Supplementary Note: Residue-level effects of substitutions in a 64-residue minibinder against a Burkholderiales HIT domain-containing protein

The target was a HIT domain-containing protein from Burkholderiales, and the sequence used may represent one domain of it. HIT proteins are named for a histidine triad motif and typically act on nucleotide-containing substrates.

Target sequence: MSCPLCEGDGGFVVARTPQFRVVRVVDGDEAQRFPAFYRLIWSAHVAEFSDLSVTDRHACMDAVTEIERTLRSLLAPTKVNIASLGNVVPHLHWHVVARFDWDSHFPAPIWAMPQRELGGPAVERLPLALARVDAAVLHSLTIAIR

The site combined two surfaces of the target. One was a strand running from F12 to T17, with R24 on a neighboring strand and D9, P18 and V26 in nearby loops. The other was helical, from A131 to T142, followed by the chain end at I145 and R146. The surface was largely nonpolar around F12, V14, A135 and L138, but it also carried charge at R16, R132 and D134.

Starting binder sequence: PSLFEDPRDASQFVKDILDAAASDEEAMRTLKRELKRRGASPDEQAKYIELLKIMQEERRRRQQ

This is the structural model for those sequences.
């Protein structure tokens, strides 16, 4: 049985540790509509958050927190959404998405119906280049795990 | 796959270049040369270039 998160990276790899990797979603409509869309993907194929040890749950949530903090600091989003779903791919991963009141779906979740159309690429509305955000996420995670 | 298996190794790679260089310009030239030698994709190069800038900015702030 194949798992796309076991067999592929799941996006552009921003940071990788033995326990997890952080990627940015780069393919498809999701990346176009939500350019600052990251995922923390657990390395081992486990289905549920409660399958992790106490130590691993802390490491996971600390890393998710660092991604959120970085997005808040650099992009000043209206909100950051954090979610773990997994109905389609039951391999533990966390979505961390910068949300803006101008984005195509605000205030609805990114998987709901669009609320509006944008006049141009969403990425052009960000105050910083994605390479800078990626670097800051990597940097923040390095500091947090020292 | 990424160039590094551990973010501490990635950070140390960039920091070593920063520390060894005589100037900010030399550090950037060295980093770009090393990324191309290692076969980094354009997106990886852009990320590490920005990481060096972050580290250079932090060094300057700590000196103020």
């Amino acid at each position: 049985m194949s798992c796309p998160l076991c067999e592929g990276d799941g996006g552009f790899v921003v940071a990788r540790t033995p326990q997890f990797r952080v990627v940015r979603v780069v393919d498809g409509d999701e990346a176009q509509r939500f350019p600052a869309f990251y995922r923390l993907i657990w390395s081992a194929h486990v289905a549920e958050f409660s399958d992790l040890s106490v130590t691993d749950r802390h490491a996971c949530m600390d890393a998710v927190t660092e991604i959120e903090r970085t997005l808040r600091s650099l992009l000043a989003p209206t909100k950051v959404n954090i979610a773990s779903l997994g109905n389609v791919v039951p391999h533990l991963h966390w979505h961390v998405v910068a949300r803006f009141d101008w984005d195509s779906h605000f205030p609805a979740p990114i998987w709901a119906m669009p609320q509006r159309e944008l006049g141009g690429p969403a990425v052009e509305r960000l105050p910083l280049a994605l390479a800078r955000v990626d670097a800051a996420v990597l940097h923040s995670l390095t500091i947090a795990i020292r | 796959p990424s160039l590094f298996e551990d973010p501490r190794d990635a950070s140390q790679f960039v920091k070593d270049i920063l520390d060894a260089a005589a100037s900010d310009e030399e550090a950037m030239r060295t980093l770009k040369r090393e990324l191309k030698r290692r076969g980094a994709s354009p997106d990886e190069q852009a990320k590490y270039i920005e990481l060096l800038k972050i580290m250079q900015e932090e060094r300057r702030r700590r000196q103020q």

The starting binder met this site with the loop and first helix at its N-terminus and with helix 3. In helix 3, K47 lay against F12, D134, A135 and L138, E50 and E57 formed salt bridges with target R132, and L51, I54, M55 and E58 lined up along H139. Near the N-terminus, P7 touched T17 and I145, and S11 touched T142. Both the structures and the effects described here were computed from predicted models of the interface, not measured in an experiment. Each trial was compared with the best design up to that point, called the incumbent.

1. Trial 1 combined two helix 3 substitutions, K47Y and E58L. The pair ranked lower than the starting design, which remained the incumbent. K47 had rested on F12, D134, A135 and L138 while its side chain hydrogen-bonded to the backbone of V13 and V14. Y47 kept that packing and added V14, but retained only the V14 hydrogen bond. L58 still touched H139 without the hydrogen bond E58 had made. Contacts from P7 to T142 and from L51 and M55 to H139 also disappeared. The bulk of tyrosine may have disturbed the fit, but the pair did not separate the two effects.

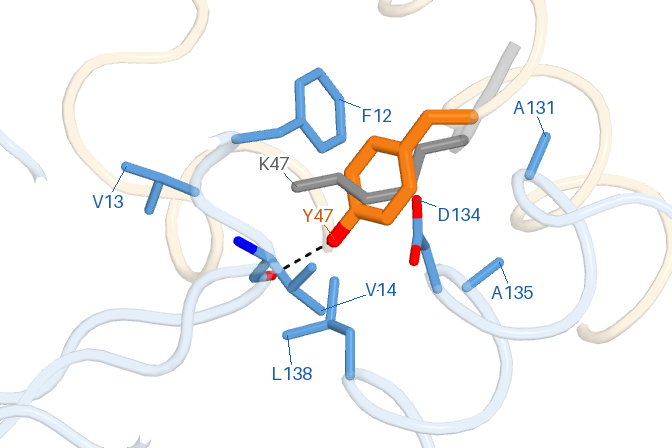
Close-up of K47Y with target residues F12, V14, D134, A135 and L138; the old side chain is gray, the new one orange and the target blue. The close-ups each come from a single predicted structure, whose polar contacts are dashed; the text follows the consensus of the predictions, so the two can differ.

2. Trial 2 paired E50R with E58Q, both in helix 3. The combination was strongly disfavored by the calculation, and the incumbent stood. E50 had packed on A131 and R132 and formed a salt bridge with R132, while E58 had hydrogen-bonded to H139. With both changed, the model gave no reliable placement of the binder, so no new contacts could be read. Arginine at position 50 would have set one positive charge near another at R132, a likely contributor, although E58Q was not tested separately here.

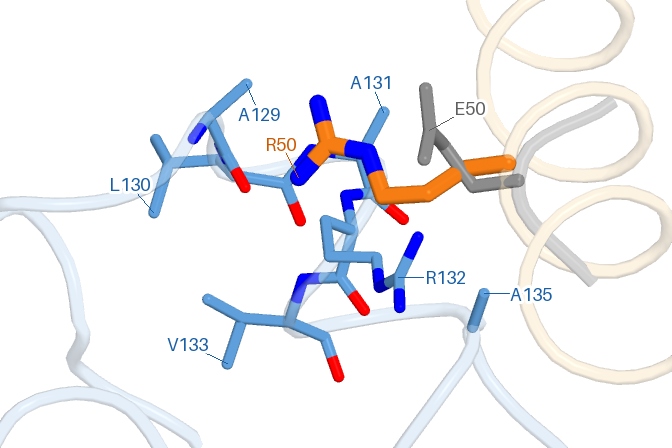
Close-up of E50R laid onto the earlier design's pose, with target residues A131, R132 and A135.

3. Trial 3 joined D43N to K47M at the start of helix 3. The pair ranked higher than the incumbent and replaced it. N43 kept the contact with F12 that D43 had made. M47 gave up the lysine's hydrogen bonds to the backbone of V13 and V14, yet still packed on F12, D134, A135 and L138 and now reached V14 as well. An uncharged, flexible side chain probably suited this mostly nonpolar patch better than lysine, though the share owed to D43N was unknown.

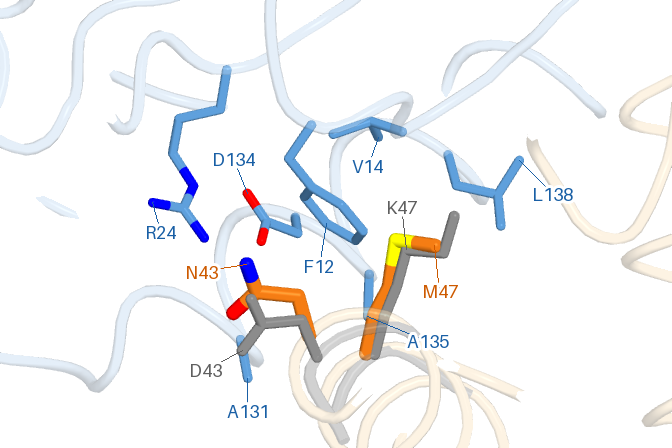
Close-up of K47M and D43N with target residues F12, V14, D134, A135 and L138.

4. Trial 4 brought together S41V, in the loop before helix 3, and E44D, in the helix's first turn. It scored far below the incumbent, which was retained. S41 had only grazed F12, and E44 had packed on the same residue. The altered binder could not be placed with confidence. These modest contacts did not explain so large a loss, and the pair left open which substitution mattered.

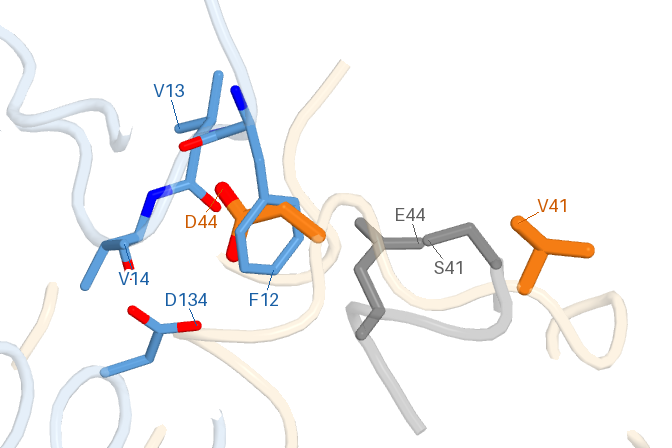
Close-up of E44D and S41V laid onto the earlier design's pose, with target residues F12, V13, V14 and D134.

5. Trial 5 made one substitution, M47E. It was predicted to be strongly deleterious, and M47 stayed. The methionine had been in contact with F12, V14, D134, A135 and L138. Glutamate would have put a negative charge among nonpolar residues and close to the acidic D134, which probably explains why no dependable binding arrangement emerged.

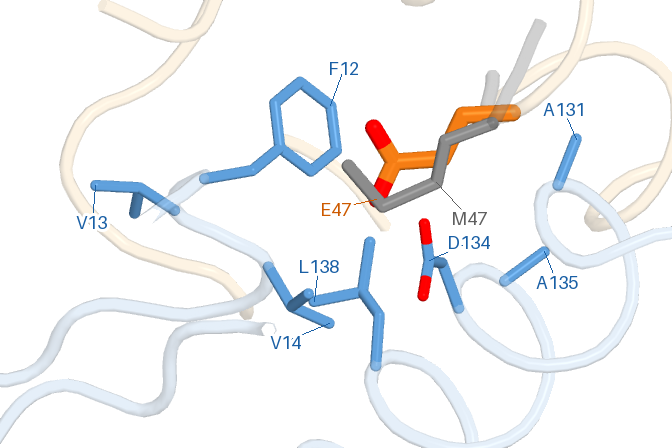
Close-up of M47E with target residues F12, V14, D134, A135 and L138.

6. Trial 6 set E5F in the N-terminal loop alongside A46I in helix 3. The pair was predicted to be neutral, so the incumbent was kept. E5 had scarcely met R16 and T17, whereas F5 packed on V13, A15 and R16, with a backbone-to-backbone hydrogen bond to R16. I46 made a fuller contact with A131 than A46 had. Meanwhile S11 lost T142 and M47 lost L138, which may have offset the added nonpolar contact.

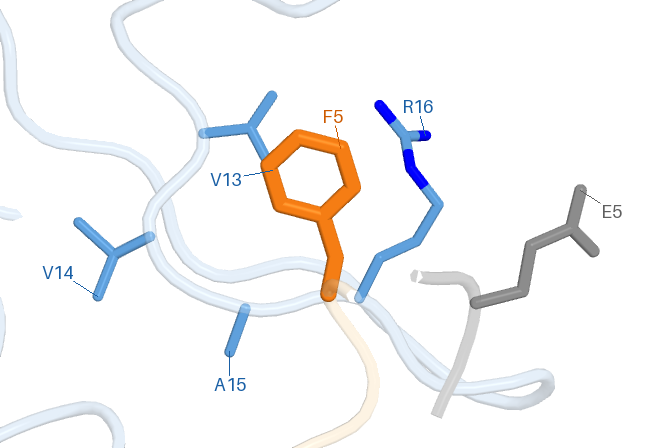
Close-up of E5F, with the old binder laid onto the new pose, and target residues V13, A15 and R16.

7. Trial 7 coupled R8H in helix 1 with E50K in helix 3. The result ranked far below the incumbent, which carried on. R8 had made only a marginal contact with T142, but E50 had packed on A131 and R132 and held its salt bridge with R132. No trustworthy pose was found for the variant. Lysine, like the arginine of trial 2, would have placed positive charge beside R132, and repulsion there is a plausible cause, with R8H not excluded.

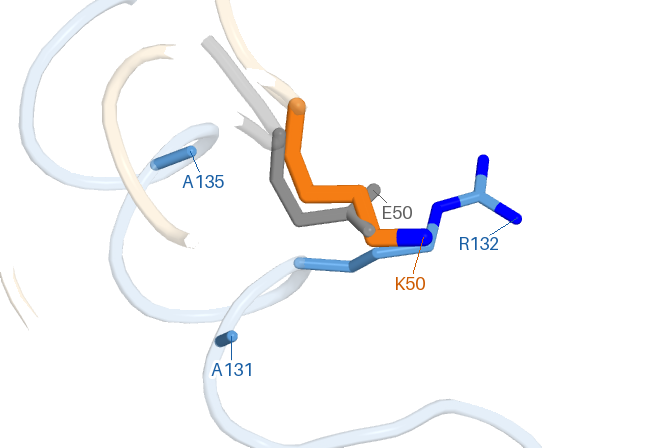
Close-up of E50K with target residues A131, R132 and A135.

8. Trial 8 tested S11H in helix 1. The substitution scored level with the incumbent and was not adopted. S11 had packed on T142 alone; H11 kept that contact, packed on H139 and hydrogen-bonded to it. The larger side chain therefore gained visible contacts without a predicted benefit, and the contacts did not show why.

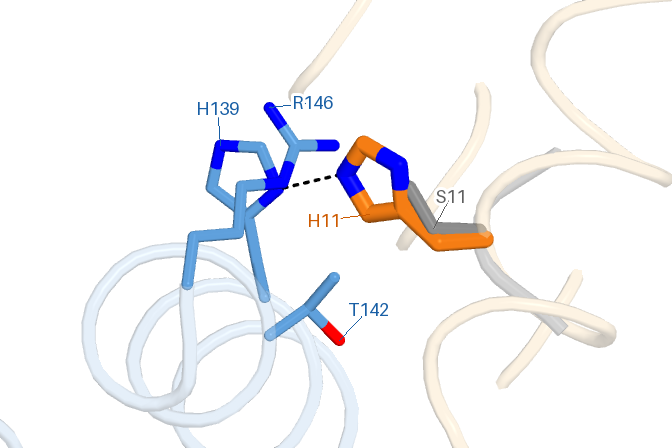
Close-up of S11H with target residues H139 and T142.

9. Trial 9 substituted P7M at the beginning of helix 1. It was predicted to be beneficial and became the new incumbent. P7 had packed on T17, with its backbone hydrogen-bonded to T142. M7 lost that hydrogen bond but packed on A15, T17, L141, T142 and I145, and its backbone paired with that of R16. The longer nonpolar side chain probably filled the space between strand and helix more fully, and here the gain belonged to a single substitution.

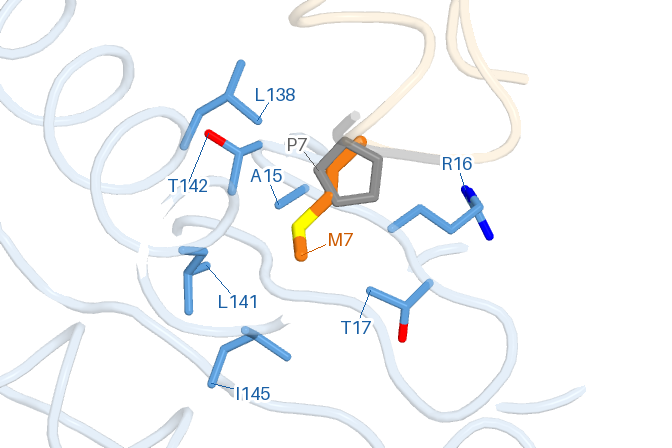
Close-up of P7M with target residues A15, R16, T17, L141, T142 and I145.

10. Trial 10 placed P1R at the N-terminus and N43D in helix 3. The calculation rated the pair neutral, and the incumbent was unchanged. P1 had barely approached D9, whereas the backbone of R1 hydrogen-bonded to it. D43 packed on F12 just as N43 had. The near-identical contact at position 43 was consistent with the small effect.

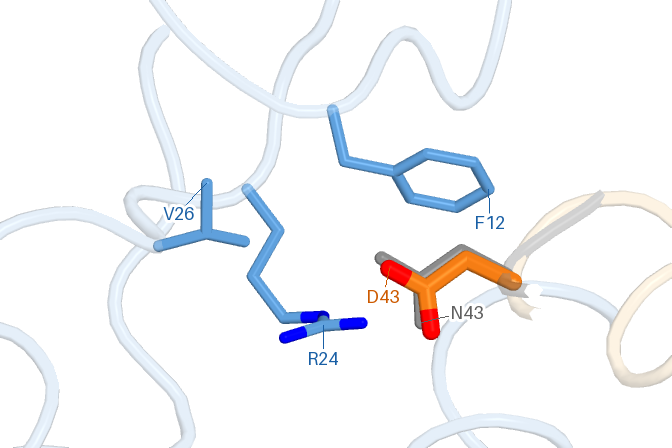
Close-up of N43D with target residues F12, R24 and V26.

11. Trial 11 introduced E44N and E58I, both in helix 3. Together they ranked on a par with the incumbent, which remained in place. N44 continued to pack on F12. I58 kept its contact with H139 but not the hydrogen bond that E58 had supplied, so nonpolar contact may have made up for the lost polar one.

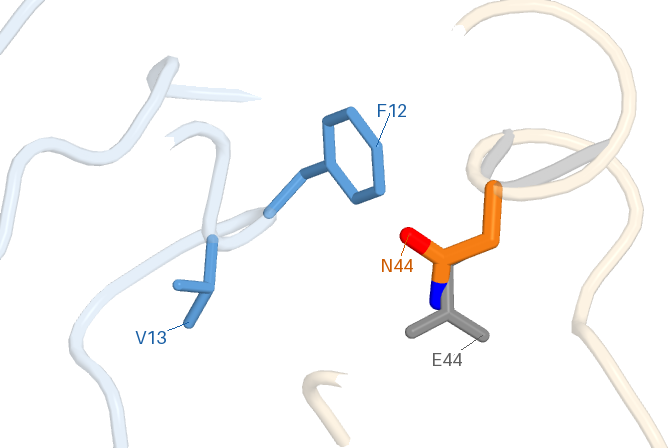
Close-up of E44N with target residues F12 and V13.

12. Trial 12 combined R8N in helix 1 with N43F in helix 3. No meaningful change in score followed, and neither substitution was carried forward. The side chain of R8 had hydrogen-bonded to the backbone of R146; the shorter N8 only skimmed T142 and R146. F43 packed on V26 as well as F12. A loss at one position may have balanced a gain at the other, but the pair could not show this.

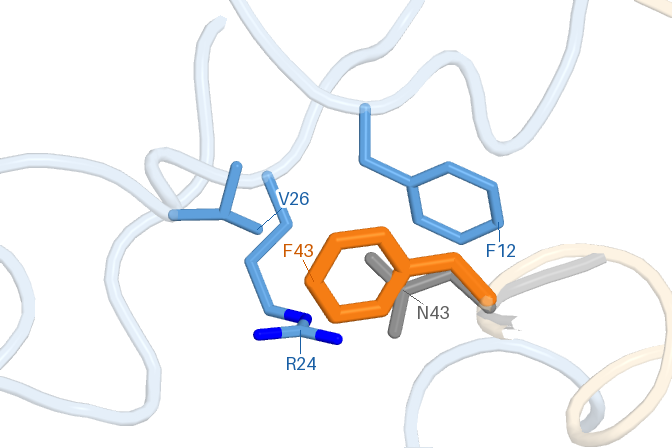
Close-up of N43F with target residues F12, R24 and V26.

13. Trial 13 was the single substitution E5D in the N-terminal loop. It was predicted to be neutral, and E5 was kept. Both acidic side chains made only slight contact with R16. The charge was preserved and little contact was at stake, in keeping with the result.

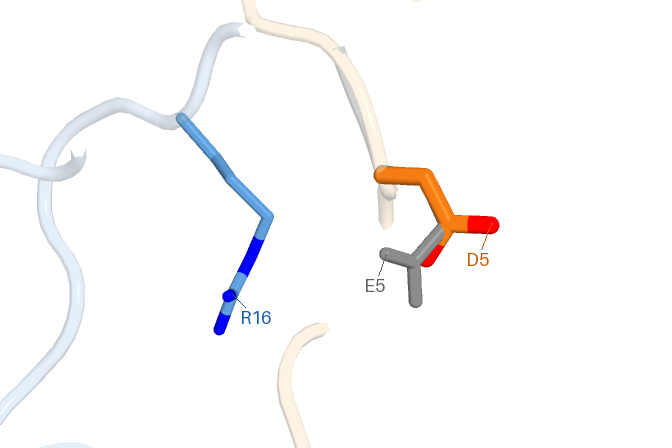
Close-up of E5D with target residue R16.

14. Trial 14 put D6S in the N-terminal loop and A46P in helix 3. The pair was heavily disfavored by the calculation, leaving the incumbent as it was. D6 had lightly touched R16, T17 and P18, and A46 had done the same with A131. No believable pose was returned. Such thin contacts did not account for the loss; proline can strain a helix, which might have contributed, but D6S was not ruled out.

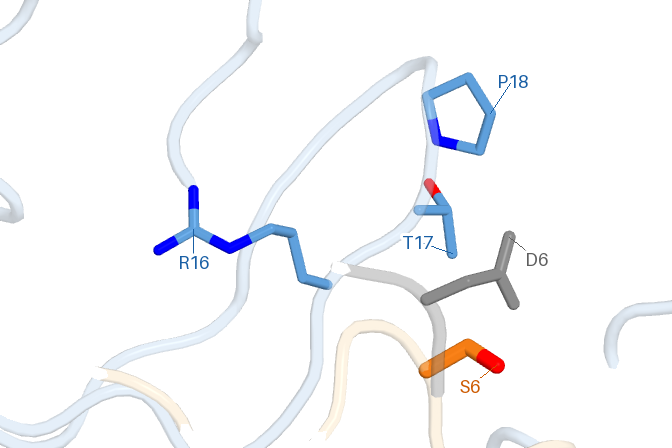
Close-up of D6S laid onto the earlier design's pose, with target residues R16, T17 and P18.

15. Trial 15 joined E5M in the loop to E57Q in helix 3. The outcome was indistinguishable from the incumbent, which was retained. M5 packed on R16, where E5 had barely reached it. Q57 replaced the salt bridge to R132 with a hydrogen bond, so a polar link survived the loss of charge.

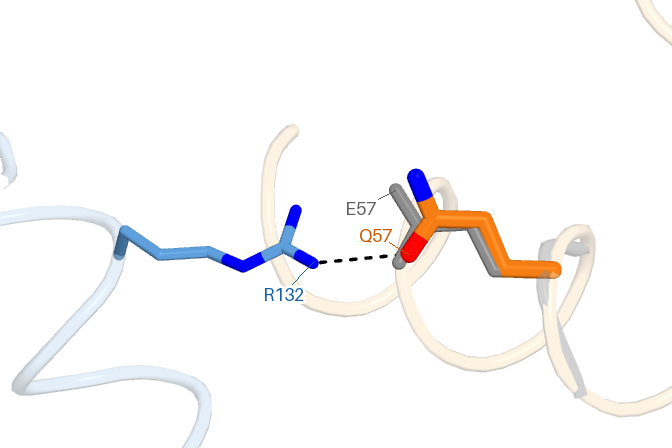
Close-up of E57Q with target residue R132.

16. Trial 16 paired E5D with M55W in helix 3. It was rated neutral, and the incumbent held. D5 remained peripheral, near R16 and T17. W55 packed on H139 as M55 had, so the larger aromatic side chain was accommodated but brought no additional target residue into contact.

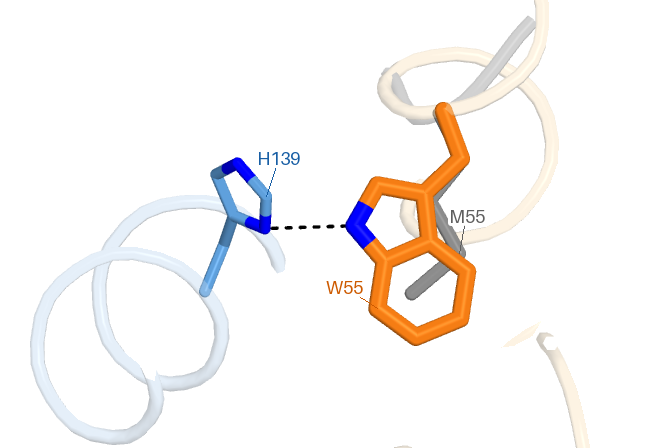
Close-up of M55W with target residue H139.

17. Trial 17 combined E5M with E50D. The score was essentially unaltered, and the incumbent stayed. M5 again packed on R16. D50 kept the contacts with A131 and R132 but lost the salt bridge, perhaps because its side chain is shorter. Retained packing and negative charge may have limited the cost.

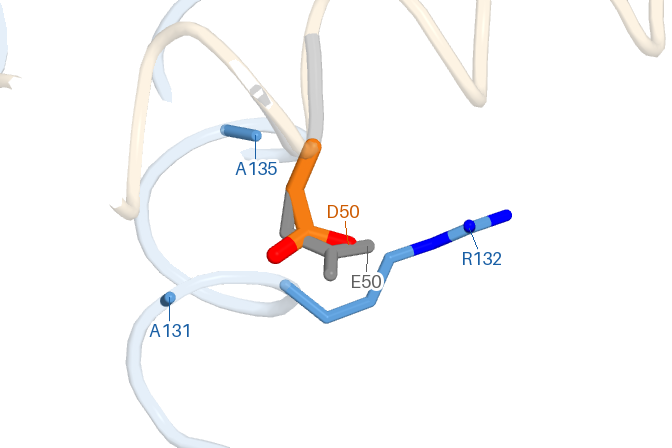
Close-up of E50D with target residues A131, R132 and A135.

18. Trial 18 made E50Q and K53L in helix 3. The two were predicted to be neutral together, and neither was adopted. Q50 still packed on A131 and R132 and exchanged the salt bridge for a hydrogen bond to R132. Position 53 stayed at the margin of R132 with either side chain, so it offered little for leucine to improve.

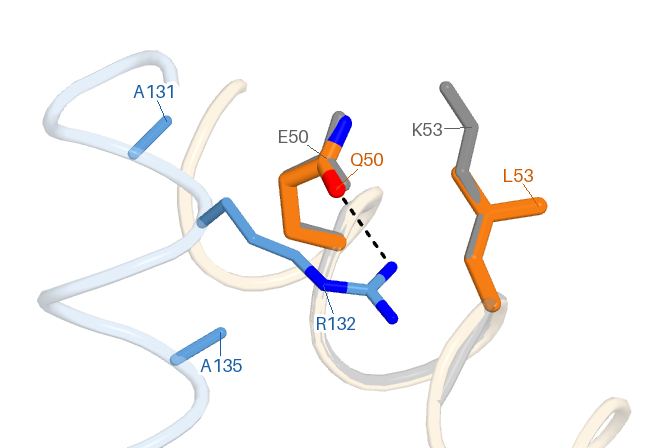
Close-up of E50Q and K53L with target residues A131, R132 and A135.

19. Trial 19 tested E58L alone. It scored about the same as the incumbent, which was therefore kept. L58 packed on H139 but lacked the hydrogen bond made by E58. This suggested that K47Y caused more of the deficit in trial 1, although the surrounding design had changed since then.

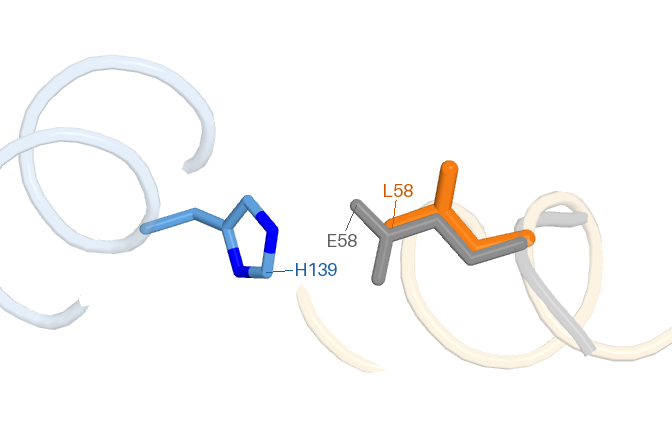
Close-up of E58L with target residue H139.

The best design overall was the incumbent set in trial 9, which carried P7M, D43N and K47M. It ranked far above the starting design, and its interface was predicted with confidence.

Final binder sequence: PSLFEDMRDASQFVKDILDAAASDEEAMRTLKRELKRRGASPNEQAMYIELLKIMQEERRRRQQ

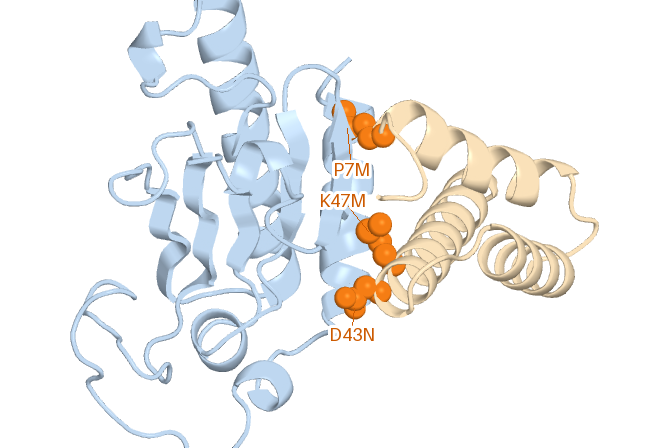
The whole final complex, with the target pale blue, the binder pale orange and the side chains that differ from the start shown as orange spheres.

Taken together, the predictions favored a binder that covered the nonpolar surface between the target's strand and helices and placed no positive charge against R132. Position 47 was the most telling. Methionine, in contact with F12, V14, A135 and L138, belonged to the pair that improved the design; glutamate alone undid it, and tyrosine came with a lower rank in a pair. A flexible, uncharged, nonpolar side chain is the favored choice there. Position 7 also favored a long nonpolar side chain, since methionine reached A15, T17, L141, T142 and I145, although no other replacement was tried.

Position 50 called for a side chain compatible with R132. Glutamate, aspartate and glutamine were all tolerated, the latter two in pairs, so the salt bridge itself did not appear essential. Lysine and arginine both occurred in pairs that failed badly, and are best avoided. At position 57, glutamine was likewise tolerated in a pair. Along H139, position 58 accepted leucine alone and isoleucine in a pair, and position 55 accepted tryptophan in a pair. L51 and I54 supplied nonpolar contact there but were never varied.

Other positions offered less. Position 5 tolerated aspartate alone, and phenylalanine or methionine in pairs. Position 43 accepted aspartate or phenylalanine in pairs, and histidine at position 11 brought new contacts but no predicted gain. Caution is warranted with S41V plus E44D and with D6S plus A46P, since each pair failed for reasons that were not isolated. Added contacts alone were a poor guide to rank: what the predictions rewarded was nonpolar reach at positions 7 and, probably, 47.